The target is a tellurite resistance methyltransferase TehB-like domain-containing protein from Gammaproteobacteria, with the sequence: MSISNLNKIIEAEGLKNIITDVVDLNALQIEGEYDFILSTVVMMFLERNTIPGLIADMQRCTKAGGYNLIVAAMDTKDFPCTVGFPFAFVEGELRNYYAGWELIKYNEDVGELHKTDEQGNRIKLRFATMLARKI

The starting binder is a nanobody (VHH) of 119 residues, numbered sequentially along the chain: QVQLQESGGGLVQSGGSLRLSCAASRNISRLGKVGWYRQAPGNQRELVASIAGRNYIKYVDSVKGRFTISRDIAENTVYLQMNSLNPEDTAVYYCKGTKITPYGEDDYWGKGTQVTVSS

Folding the sequences together gives this model.
Amino acid sequence: MSISNLNKIIEAEGLKNIITDVVDLNALQIEGEYDFILSTVVMMFLERNTIPGLIADMQRCTKAGGYNLIVAAMDTKDFPCTVGFPFAFVEGELRNYYAGWELIKYNEDVGELHKTDEQGNRIKLRFATMLARKI
Amino acid sequence: QVQLQESGGGLVQSGGSLRLSCAASRNISRLGKVGWYRQAPGNQRELVASIAGRNYIKYVDSVKGRFTISRDIAENTVYLQMNSLNPEDTAVYYCKGTKITPYGEDDYWGKGTQVTVSS
Repeated sequence: MSISNLNKIIEAEGLKNIITDVVDLNALQIEGEYDFILSTVVMMFLERNTIPGLIADMQRCTKAGGYNLIVAAMDTKDFPCTVGFPFAFVEGELRNYYAGWELIKYNEDVGELHKTDEQGNRIKLRFATMLARKI
Repeated sequence: QVQLQESGGGLVQSGGSLRLSCAASRNISRLGKVGWYRQAPGNQRELVASIAGRNYIKYVDSVKGRFTISRDIAENTVYLQMNSLNPEDTAVYYCKGTKITPYGEDDYWGKGTQVTVSS
């Protein structure tokens, strides 16, 4: 998804981002009601224990007909996460959190990090990418 | 900040076993990668074993089949079970944790524990 398209959605919906300092986000609880909540390239820096509550808060604070957008690193059998992210989704985990939502976009496609391995090759891993609409 | 403390080193005869422990001062799951390194006199510090993510484990060839790394999140501890020790395993063993943040990579090192294998 392009940054330009995301910015258009943010401006049109008048949405607020919920991203704060990673340390504060591990303790953060979301309040209010929003048309659109996003978390892009943030969750992998949080503790695994934080994720269920954060997603529950995102879902609760989204208005009916509203959206959640999540992009985060994965740790899968074919592309294990060999770097020190505190958290990474496993296969299908993000989809399962949103089983009752309309999945407008969902994939677990292979991406690359800037970080390289010992041979100088960019590290490859899957990313869970989801745009979901609350029914 | 995470602080790491190694224990379980000591003197053991060739063929013996030791179990090293690396205790973390905070929830060890905050470290996405934890591993054991060792340094013998006159050598550079080398990787021995590491565990990342849920179950990505790596060993240096010289210890495969003899050493086993494991992690106990409830006890905030990473272990290195060392079997069939030989004098070449003599070194100071260090625990290392790595956490990737939005600002870069944070590495945390323990103070080390001596392992001495007599012939």

The site centres on a target loop running from Pro80 to Pro86, flanked by the helical Phe45 and the charged Glu47, Asp75, Lys115 and Glu118. The binder meets this loop through Ala52 and Tyr56 of CDR2 and Lys99 and Ile100 of CDR3. All structures and binding effects here are computed rather than measured, and may be mistaken. Each mutant is built on, and compared with, the best design so far, called the reference.

The first mutant combines Arg30Thr with Pro102Gly and is predicted to stick to the target about as tightly as before. In CDR1, Thr30 stays against target Glu47 but gives up the salt bridge. In CDR3, Gly102 loses the proline's packing with target Val22 and only grazes Phe45, while binder Ile100 gains contact with that ring, perhaps in compensation. Neither mutation is kept.

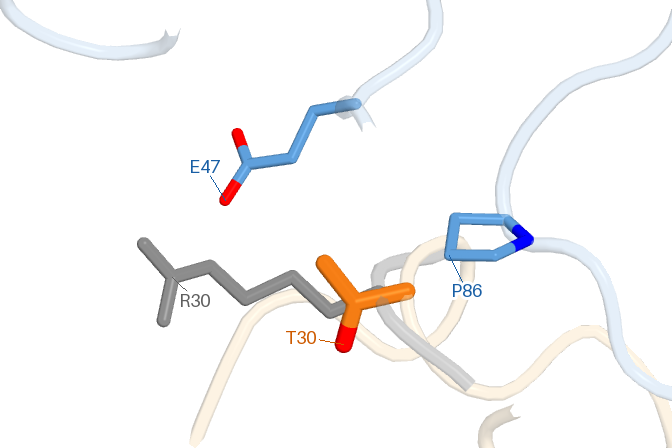
Arg30Thr beside target Glu47 and Pro86, with the old side chain in gray, the new one in orange and target residues in blue. Throughout, dashed lines are the polar contacts of just the one model drawn; the text goes by what most predictions agree on, which may be fewer bonds.

Lys99Tyr with Ile100Pro would, on this prediction, make binding far weaker. In the reference, Lys99 rests on target Pro86, while Ile100 lies along Val83, Gly84 and Phe85 and forms a main-chain hydrogen bond with the Gly84 backbone. The mutant cannot be placed reliably. Proline lacks an amide hydrogen and restricts the backbone, so it may disrupt this pairing, although the tyrosine could also contribute.

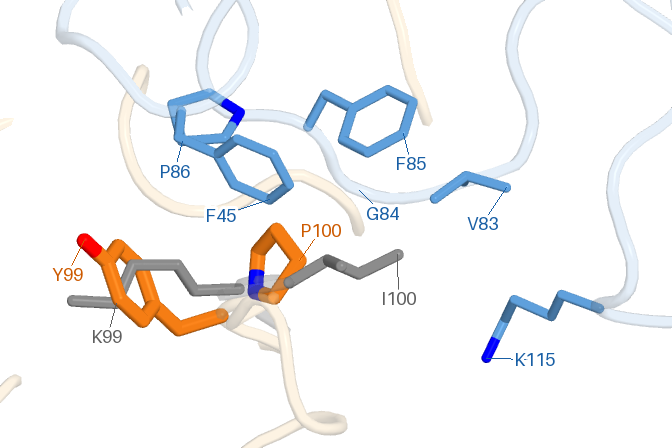
Ile100Pro and Lys99Tyr with target Phe45, Val83 to Pro86 and Lys115.

Introducing Arg54Lys and Pro102Thr greatly lowers the predicted affinity. Arg54 in CDR2 originally bonds through its backbone to target Asp75, and Pro102 lies against target Val22 and Phase45. No dependable complex emerges, and this pair alone cannot show which mutation is responsible.

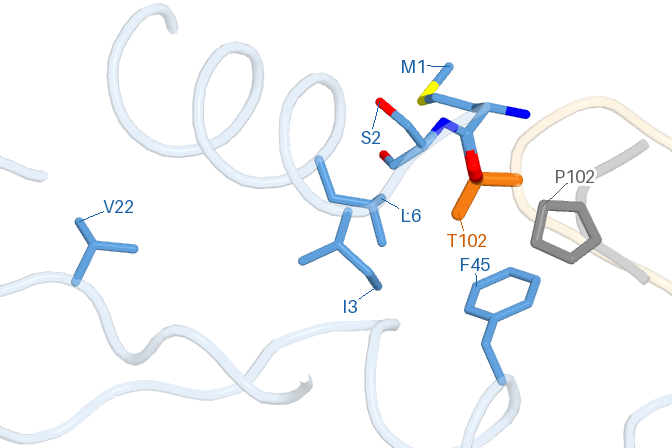
Pro102Thr with target Val22, Phase45 and residues near the target's N-terminus.

For Arg54Lys alone, the computed affinity shows a steep decline from the reference, again without a settled binding mode. This mutation is therefore sufficient to account for the preceding loss. Since lysine retains both the positive charge and the backbone that bonds to target Asp75, the inference is that arginine's reach or its guanidinium group matters.

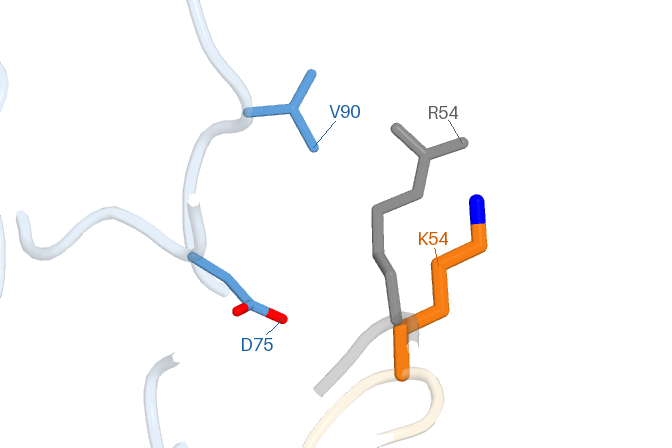
Arg54Lys with target Asp75 and Val90.

Relative to the reference, Tyr103Trp is expected to bind about the same. The CDR3 tyrosine only brushes target Asp21, whereas the larger indole settles against Val23. This nonpolar contact brings no evident advantage, and the mutation is not carried forward.

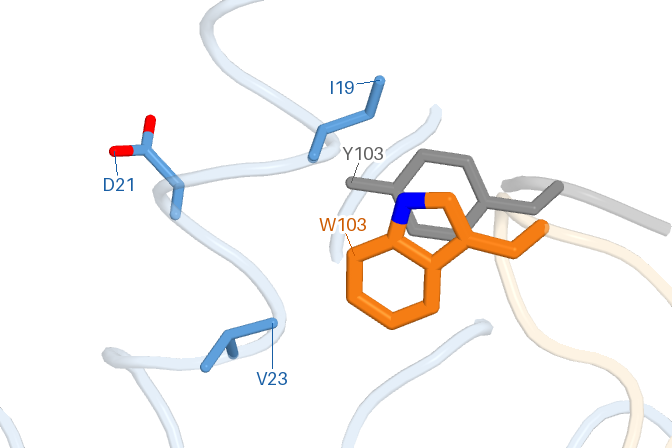
Tyr103Trp with target Ile19, Asp21 and Val23.

Together, Tyr56Gln and Ile100Trp make the modelled binder stick far less tightly, leaving its placement uncertain. Glutamine removes the aromatic ring that covers target Pro80 and Thr82, and tryptophan may be too bulky for the space along Val83 to Phe85. Both alter contacts with the central loop, and their effects cannot be separated.

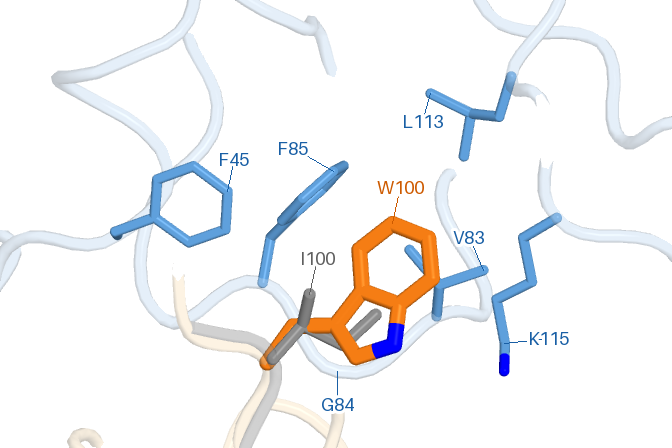
Ile100Trp with target Phe45, Val83 to Phe85, Leu113 and Lys115.

On this prediction, Arg54His with Pro102Ser would make binding weaker. His54 preserves the backbone hydrogen bond to target Asp75, and Ser102 still meets target Phe45 but no longer Val22. The cost could lie in the missing arginine side chain, the reduced nonpolar contact, or both.

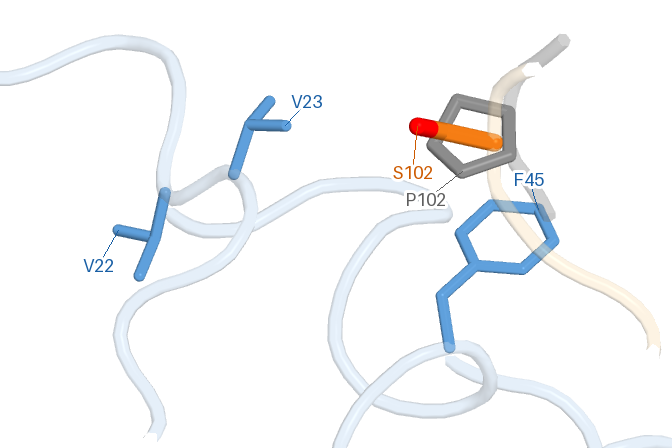
Pro102Ser with target Val22, Val23 and Phe45.

Introducing Arg54Tyr lowers the computed affinity. The backbone bond to target Asp75 again survives, but binder Ala52 loses its contact with target Thr82. The bond alone thus seems insufficient, and the lysine, histidine and tyrosine mutants are all consistent with a specific role for arginine in seating CDR2.

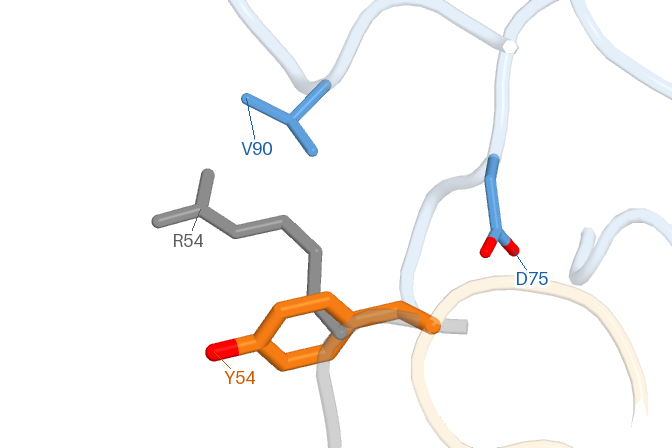
Arg54Tyr with target Asp75 and Val90.

With Gly32Gln and Thr101Gly, predicted affinity falls far below the reference, and no credible complex is obtained. Both original residues make only glancing contact, Gly32 of CDR1 with target Val83 to Pro86 and Thr101 of CDR3 with target Phe45, so lost contacts explain little. Glutamine may crowd the target loop, or the new glycine may loosen CDR3.

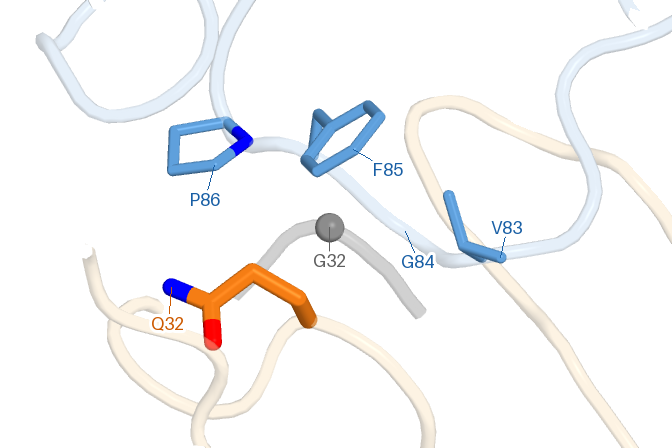
Gly32Gln with target Val83, Gly84, Phe85 and Pro86.

Relative to the reference, still the starting design, Ile100Glu is predicted to bind better. Glutamate keeps the main-chain bond to target Gly84 and the packing against Gly84 and Phe85, and adds a salt bridge to Lys115. Its packing with target Val83 lapses, as does that of binder Pro102 with target Val22. The charge pair plausibly outweighs these losses, with the methylene groups of glutamate still lining the loop. This mutant becomes the reference.

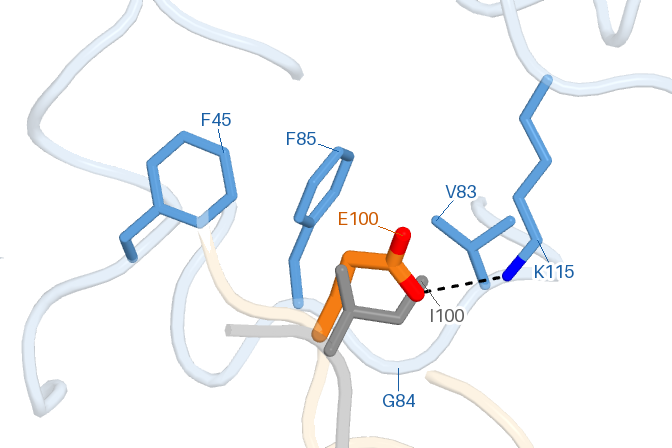
Ile100Glu with target Phe45, Val83 to Phe85 and Lys115.

Put simply, Ser29Asn with Tyr103Lys leaves the modelled binder sticking much as before. In the current reference, Ser29 of CDR1 skims target Pro86 and Tyr103 rests on target Thr20. Neither replacement holds a lasting contact, which suggests that both positions are peripheral. The reference is unchanged.

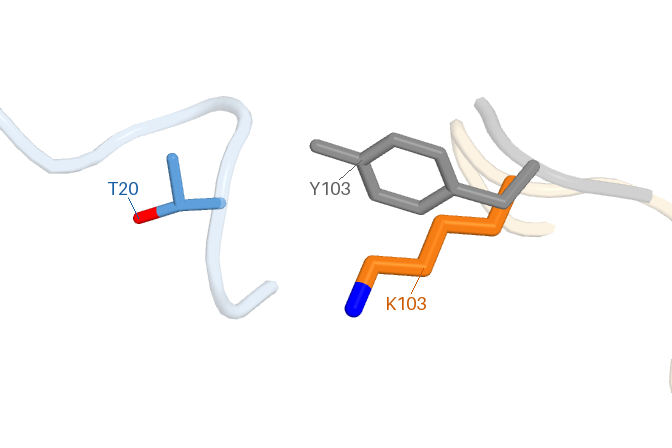
Tyr103Lys with target Thr20.

Ala52His with Pro102Trp would make binding much weaker, according to the prediction. Ala52 fits against target Thr82, and Pro102 in this reference against target Ile19 and Phe45. With large rings replacing both compact residues, the binder finds no well-defined position, possibly because of crowding at either site.

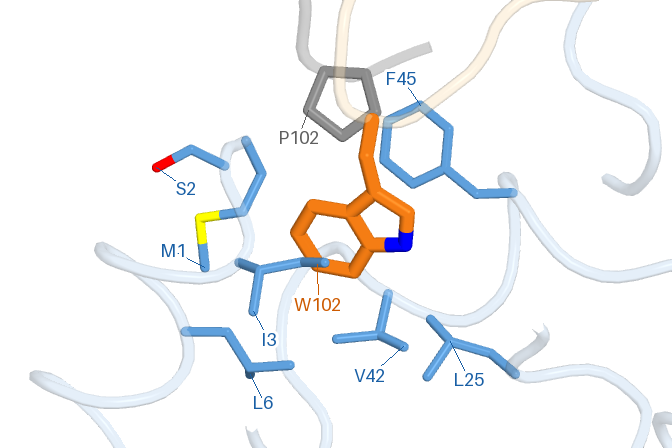
Pro102Trp with target Leu25, Val42, Phe45 and residues near the target's N-terminus.

Introducing Ala52Thr by itself lowers the expected affinity. Thr52 still touches target Thr82, binder Lys33 gains a hydrogen bond to the Thr82 backbone, and binder Arg54 now packs against target Asp75. These contacts do not explain the decline, although a preference for a very small residue would fit both the threonine and histidine mutants.

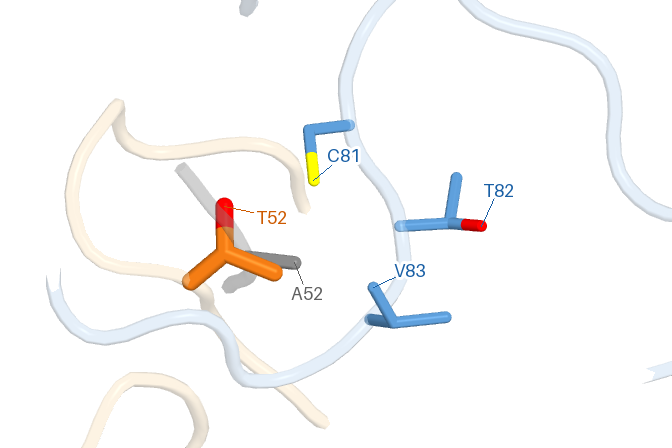
Ala52Thr with target Cys81, Thr82 and Val83.

For Lys99Arg with Glu105Gln, the computed affinity is an improvement over the reference, and both CDR3 mutations are kept. Arg99 lies on target Pro86 as the lysine did, while Gln105 exchanges a salt bridge with target Lys115 for a hydrogen bond. With binder Glu100 already paired to that lysine, a neutral amide may avoid crowding negative charges, or arginine may cover the proline better. Neither mutation is tested alone.

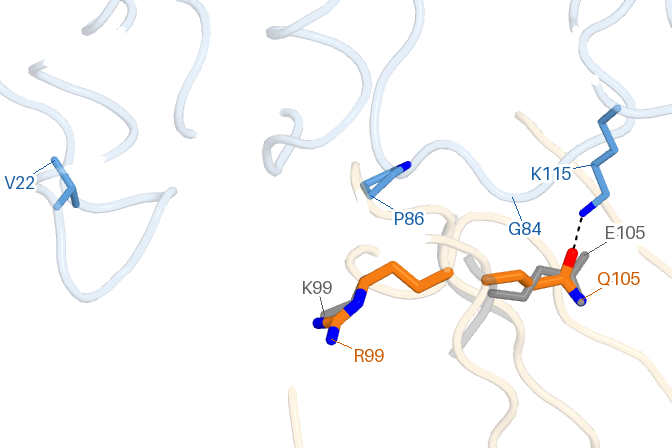
Lys99Arg and Glu105Gln with target Val22, Gly84, Pro86 and Lys115.

Relative to this new reference, Ser29Arg is predicted to bind about the same and is not retained. Serine has only marginal contact with target Pro86, and the much longer arginine merely brushes Asn49 and Pro86, as expected of a position at the rim.

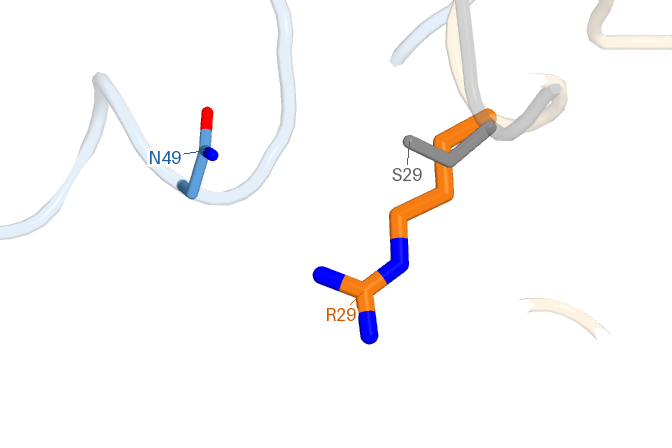
Ser29Arg with target Asn49.

Arg30Ser with Thr98Glu makes the modelled binder stick more tightly, and both mutations are adopted. Ser30 remains against target Glu47 without the salt bridge, and Glu98 in CDR3, like the threonine before it, hardly reaches target Gly84. The contacts do not account for the gain, and neither mutation can be credited separately.

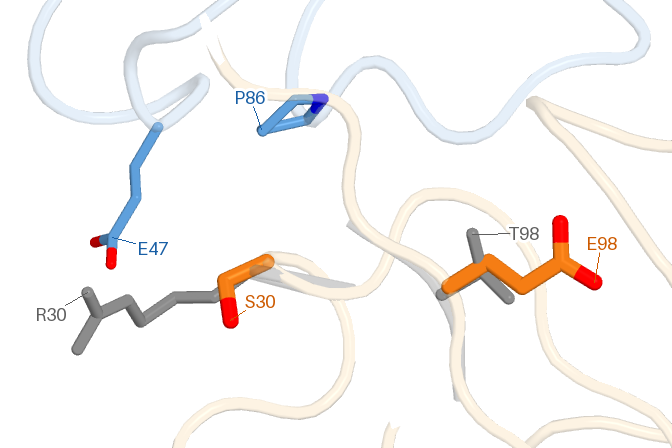
Arg30Ser and Thr98Glu with target Glu47 and Pro86.

The best design overall carries Arg30Ser, Thr98Glu, Lys99Arg, Ile100Glu and Glu105Gln. It has a confidently modelled interface and is predicted to bind far better than the starting design. Its sequence is: QVQLQESGGGLVQSGGSLRLSCAASRNISSLGKVGWYRQAPGNQRELVASIAGRNYIKYVDSVKGRFTISRDIAENTVYLQMNSLNPEDTAVYYCKGERETPYGQDDYWGKGTQVTVSS

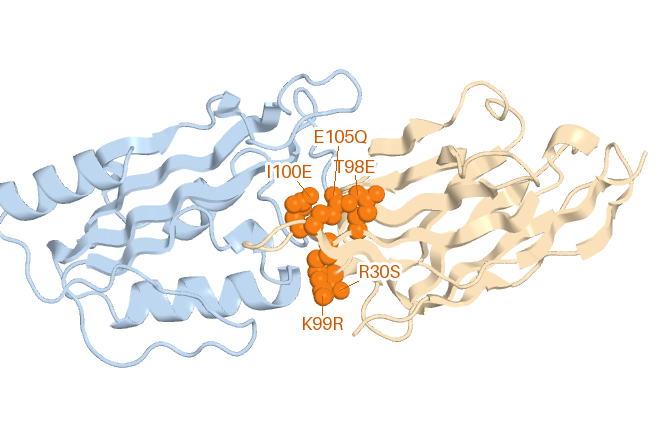
The final complex, with the target in pale blue, the binder in pale orange and the side chains that differ from the start as orange spheres.

The predictions favor a binder that holds the target's Pro80 to Pro86 loop with CDR2 and CDR3 while engaging the surrounding charges. In CDR3, the clearest preference is for Glu100, which combines backbone pairing to target Gly84 with a salt bridge to Lys115. Arg99 on target Pro86 and Gln105 on target Lys115 are favored as a pair, and a compact residue at position 102 appears to suit target Phe45. In CDR2, position 54 favors arginine, which in the final model hydrogen-bonds to target Asp75, lies against Val90 and forms a salt bridge with Glu91. The small Ala52 and aromatic Tyr56 sit on target Thr82, while binder Lys33 and Lys58, neither of them varied, engage the Thr82 backbone and Glu118 respectively.

Binder positions 29 and 103 tolerate the changes tried, and the salt bridge from position 30 appears dispensable, with Ser30 favored alongside Glu98. The predictions argue against replacing Arg54, even with lysine, or enlarging Ala52. On the less certain evidence of paired mutations, they also disfavor proline or tryptophan at position 100, tryptophan at 102, glutamine in place of Gly32, and loss of the Tyr56 ring.